Student: What is the target, and where does the binder sit?

Tutor: It is a phage tail assembly chaperone protein, known as E, 41 or 14, or possibly one domain of it. The site is a largely nonpolar helical surface bordered by loops and charged residues. Structures and outcomes alike come from computer prediction, with nothing measured in a lab.

Student: The target sequence is: MSNQKANPNATAAPAADPNFVALDEPLRRGDQEITGVTLRKPRTGELRGVPLAQLLQLDVGALQTVLPRITTPTLTAHDVGNLDPADLLAVATVLSGFFMTKAERASLPA

The starting minibinder, 71 residues long, is: METIKEVIELFASGEISAREFVRRGLRLVRERGLGEAAERKIELLAITYAHFPKMFSVEDAVRGFNIILNQ

The first trial is K41F. In the binder's third helix, Lys41 rests against target Pro18. What happens?

Tutor: Predicted binding is much stronger, and the mutation is kept. The binder shifts, and Phe41 settles against target Leu89 and Thr93, while binder Glu43 gains a salt bridge to target Arg105. An aromatic ring probably suits this nonpolar patch better than a charged side chain.

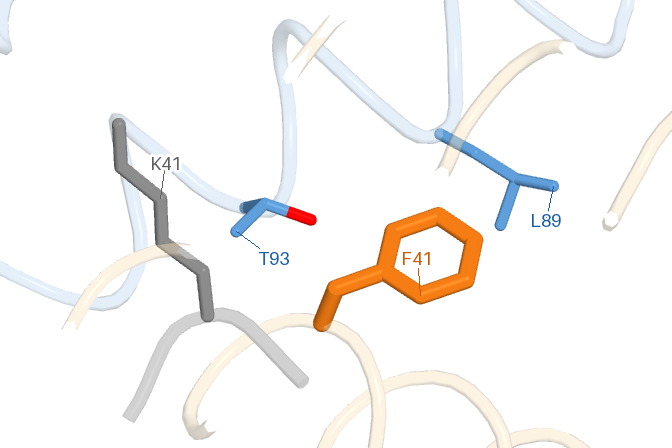
K41F with target Leu89 and Thr93, the old binder laid onto the new pose; old side chains are gray, new ones orange and target residues blue. The close-ups each come from a single predicted structure, whose polar contacts are dashed; the text follows the consensus of the predictions, so the two can differ.

Student: Building on that, what about M55L with G64F? Binder Met55 grazes target Leu58, Val60 and Pro85, and Gly64 grazes target Ala86 and Ala90.

Tutor: The modelled interaction gets far weaker, with no reliable pose, so both are dropped. A ring may not fit where glycine sits, though the pair hides which mutation matters.

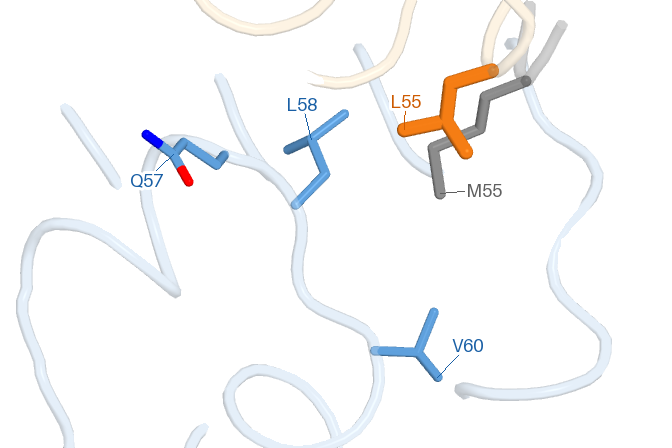
M55L on the earlier pose, with target Gln57, Leu58 and Val60.

Student: And F41W with Q71Y? Binder Phe41 touches target Leu89 and Thr93, while Gln71 hydrogen-bonds to the target backbone at Pro18 and Phe20.

Tutor: This is predicted to be very damaging. The binder's placement becomes uncertain, perhaps because one of the larger rings crowds its site.

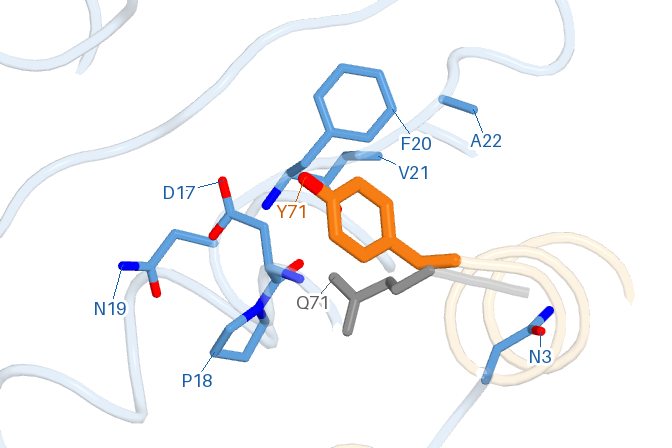
Q71Y on the earlier pose, near target Pro18 and Phe20.

Student: F41Q changes that same phenylalanine, alongside R63V. Binder Arg63 forms salt bridges with target Asp24 and Asp84.

Tutor: The variant is expected to be a much weaker binder, with no dependable pose. Glutamine is polar and valine cannot form salt bridges, so either could be responsible.

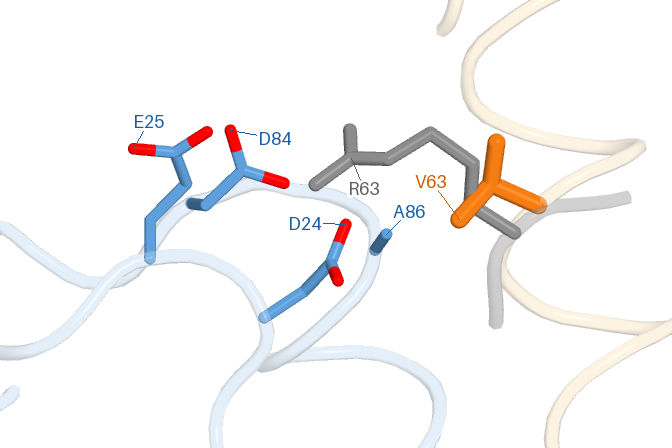
R63V on the earlier pose, with target Asp24 and Asp84.

Student: What about F41L with I68M? Both old residues touch target Thr93, and binder Ile68 also meets target Ala90.

Tutor: Predicted binding is far weaker, and the new contacts are unclear. Both replacements are nonpolar, which suggests that shape matters at one or both positions.

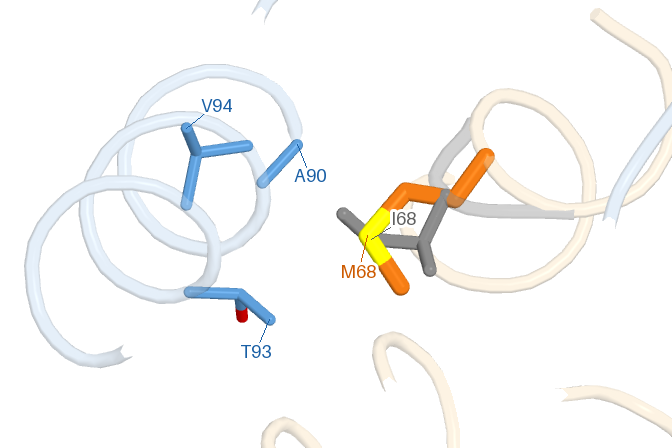
I68M on the earlier pose, with target Ala90, Thr93 and Val94.

Student: Next come R40D and L44D. Binder Arg40 touches target Gly97 near the like-charged Arg105, and Leu44 lies against target Leu58, Ala92 and Thr93.

Tutor: They are predicted to destabilize the complex greatly, leaving no trustworthy pose. Burying a charge in place of Leu44 is the likelier cause, although neither mutation is tested alone.

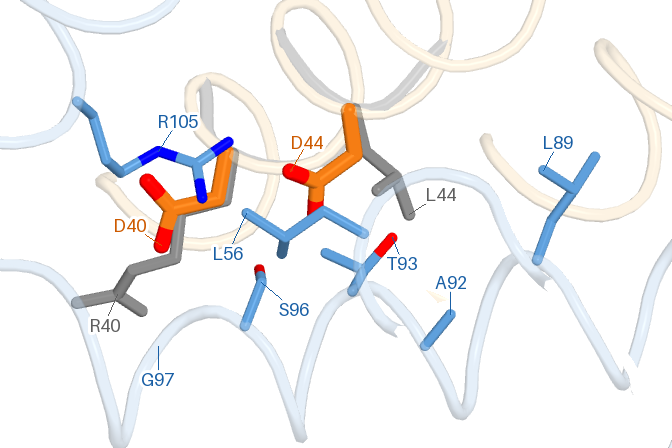
L44D and R40D on the earlier pose, with target Ala92, Thr93 and Arg105.

Student: And E36K with Q71R? Binder Glu36 has no lasting target contact, while Gln71 bonds to the backbone of target Pro18 and Phe20.

Tutor: The pair is predicted to be tolerated, with no real gain, so the best design so far still carries only K41F. Arg71 retains the bond to target Pro18, which may be enough.

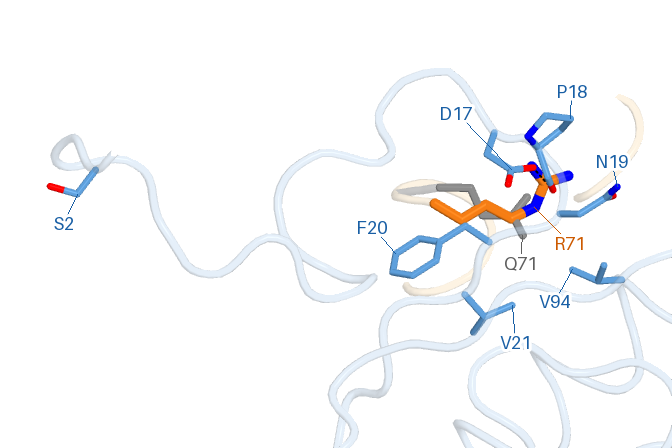
Q71R with target Pro18 and Phe20.

Student: What does G35E do? Gly35 sits in a binder loop without a steady partner on the target.

Tutor: The modelled interaction gets much weaker, and no clear pose emerges. Contacts don't explain this; the loop may need a backbone shape that glycine adopts easily.

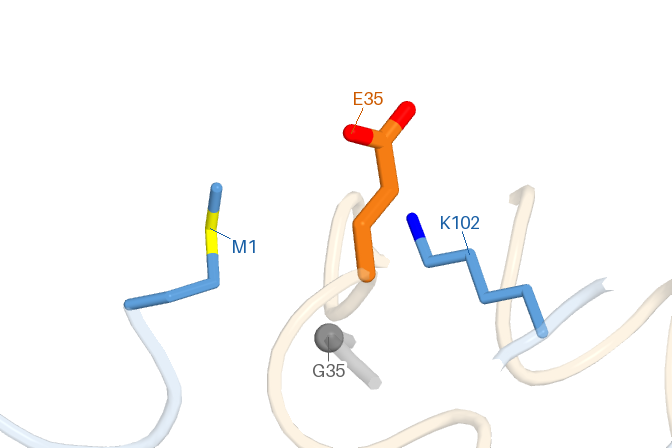
G35E on the earlier pose, with target Met1 and Lys102.

Student: And D60N? Asp60, in the binder's fourth helix, touches target Pro85 and sits near the negatively charged Asp84.

Tutor: It is predicted to be highly damaging, leaving the placement unresolved. Removing a repulsion might be expected to help, so the contacts offer no explanation.

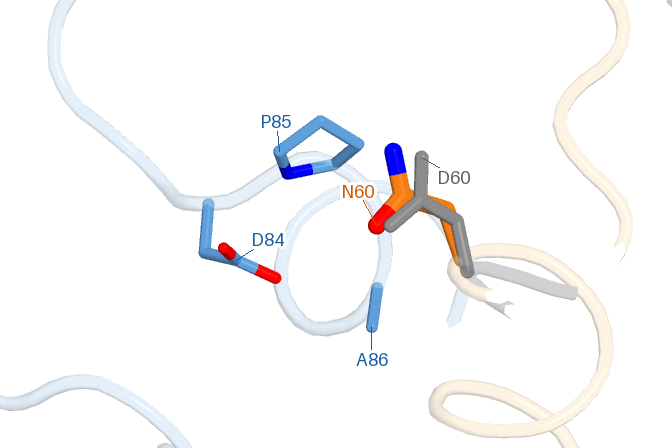
D60N on the earlier pose, with target Asp84, Pro85 and Ala86.

Student: Suppose D60I replaces that aspartate beside target Pro85, while E36Q changes the binder's noncontacting Glu36?

Tutor: Predicted binding is again far weaker, without a reliable pose. Together with D60N, this suggests that aspartate itself matters here, though E36Q could contribute.

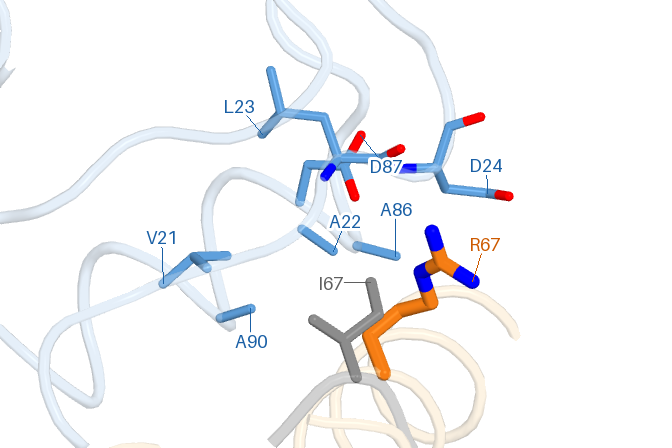
I67R with target Asp24, Ala86, Asp87 and Ala90.

Student: The trial just before that pair combines T48P and I67R. Binder Thr48 touches target Gln57 and Leu58, and Ile67 nestles among target Asp24, Ala86, Asp87 and Ala90. How does it fare?

Tutor: It is expected to be a far weaker binder, with uncertain placement. Proline may disrupt the third helix, or arginine may fit poorly despite the nearby acids. Like the pair containing D60I, it is dropped.

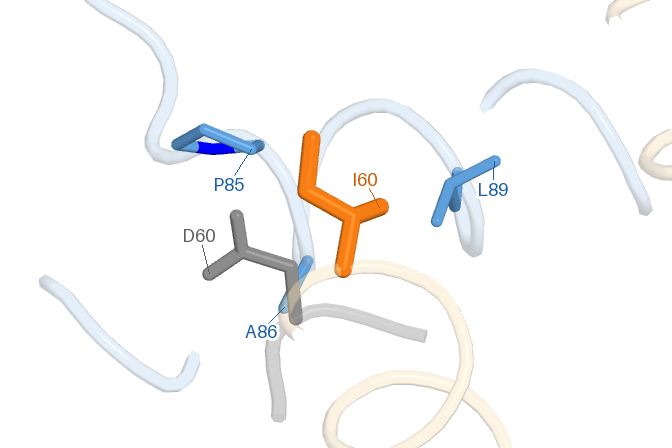
D60I on the earlier pose, with target Pro85, Ala86 and Leu89.

Student: What about R40N with F52N? Binder Arg40 lies by target Gly97 and Arg105, while Phe52, in a binder loop, now has no steady contact.

Tutor: The modelled interaction gets stronger, and both join K41F. Asn40 only brushes the target, but binder Glu43 now touches target Met100, and binder His51 hydrogen-bonds to target Gln57. Relief of repulsion with Arg105 may help, as may losing an exposed ring; their shares cannot be separated.

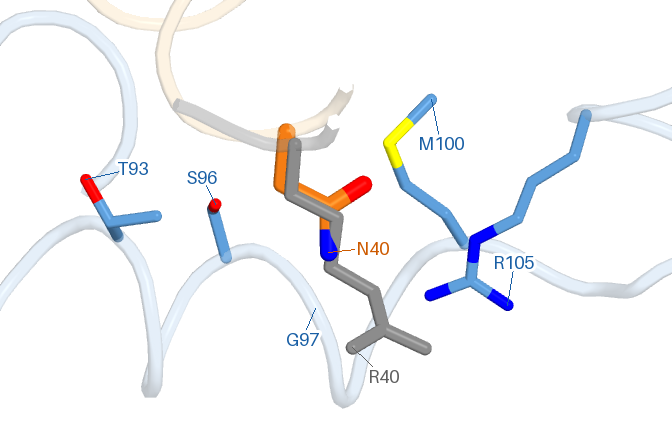
R40N with target Gly97, Met100 and Arg105.

Student: And R23L? Arg23, in the binder's second helix, makes no persistent target contact.

Tutor: Predicted binding is about the same, so it is not kept. Leu23 makes no steady contact either, which probably explains the indifference.

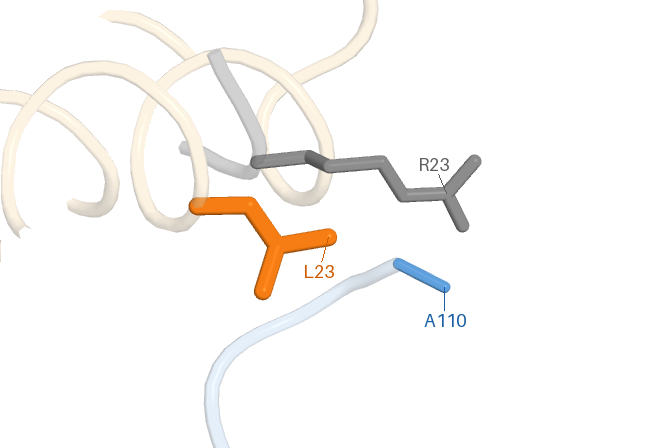
R23L with target Ala110.

Student: How about A37R with I68V? Binder Ala37 just grazes target Thr93, and Ile68 rests on target Ala90 and Thr93.

Tutor: The pair is predicted to be advantageous and gives the best design so far. Arg37 hydrogen-bonds to the backbone of target Pro18 and Phe20, while binder Gln71 lets go of Pro18. Val68 keeps isoleucine's partners. Arginine's reach plausibly helps, but the smaller valine may contribute too.

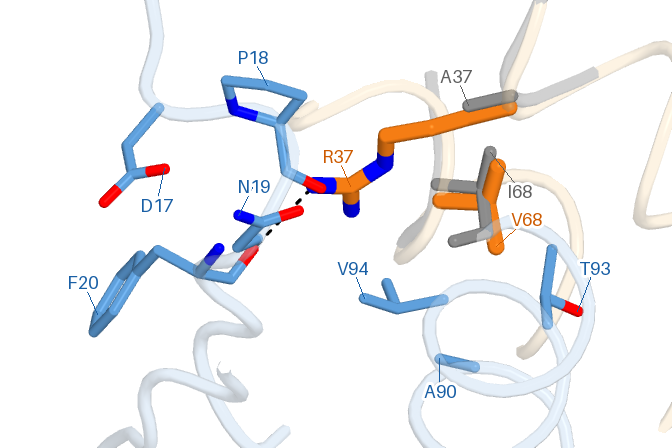
I68V and A37R with target Pro18, Phe20, Ala90 and Thr93.

Student: And R23Y with I67F? Binder Arg23 has no regular partner, while Ile67 touches target Asp24, Ala86, Asp87 and Ala90.

Tutor: They are predicted to destabilize the complex severely, with no convincing pose. Since position 23 tolerates leucine, an oversized ring at 67 is the likelier cause.

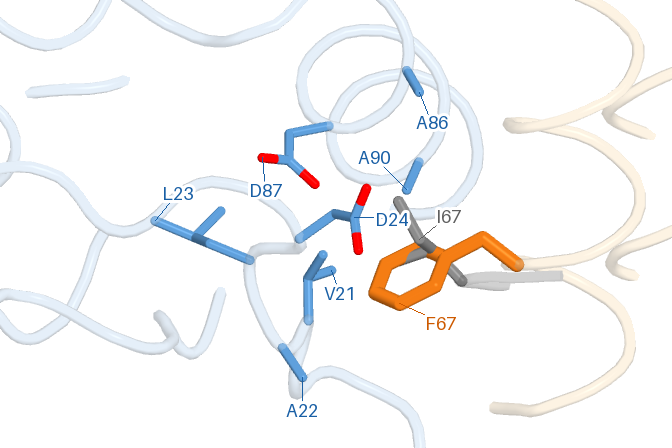
I67F with target Asp24, Ala86, Asp87 and Ala90.

Student: What does V68H do, where binder Val68 meets target Ala90 and Thr93?

Tutor: Predicted binding is much weaker, so valine stays. His68 touches both residues and even hydrogen-bonds to Thr93 and the Ala90 backbone. Those bonds probably fail to repay the cost of burying a larger, polar ring.

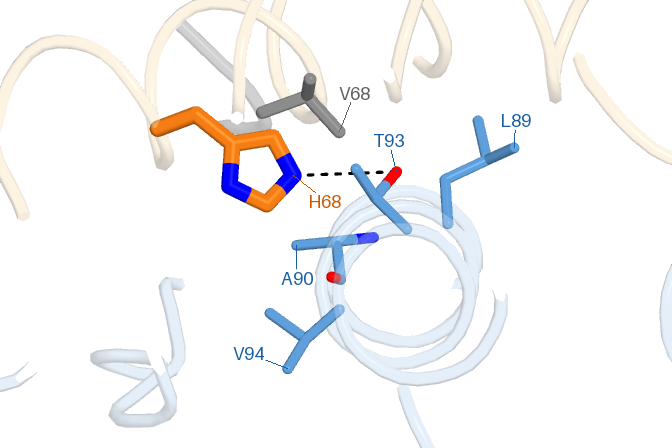
V68H with target Ala90 and Thr93.

Student: Which design is best overall?

Tutor: The one with A37R, R40N, K41F, F52N and I68V, expected to be a much stronger binder than the start: METIKEVIELFASGEISAREFVRRGLRLVRERGLGERAENFIELLAITYAHNPKMFSVEDAVRGFNIVLNQ

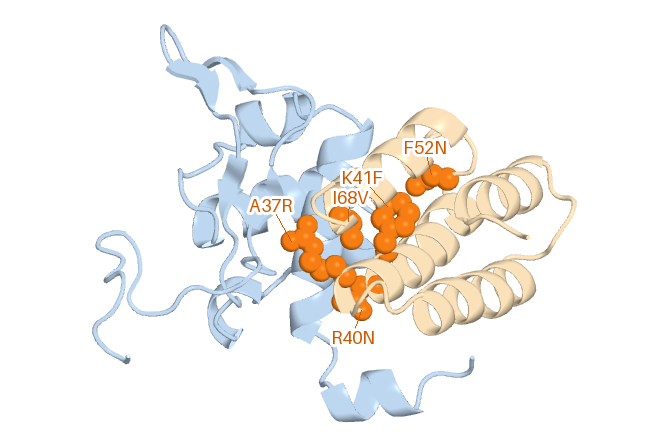
The final complex, with the target pale blue, the binder pale orange and side chains that differ from the start as orange spheres.

Student: So what does this target want from a binder?

Tutor: The predictions favor a nonpolar center, with binder Phe41 on target Leu89, Leu44 against target Leu56, Leu58, Ala92 and Thr93, and compact, branched Ile67 and Val68 around target Ala90. At the rim, they favor binder Arg37 reaching the target backbone, Arg63 pairing with target Asp24 and Asp84, and neutral Asn40 hydrogen-bonding to target Arg105. Binder Gly35 and Asp60 are worth keeping, although contacts don't show why.

The predictions argue against charge at binder position 44, proline in the third helix and bulky side chains at 64, 67 or 68. Much of this rests on paired mutations; the clearest evidence is for having Phe41, Gly35 and Asp60 and avoiding His68.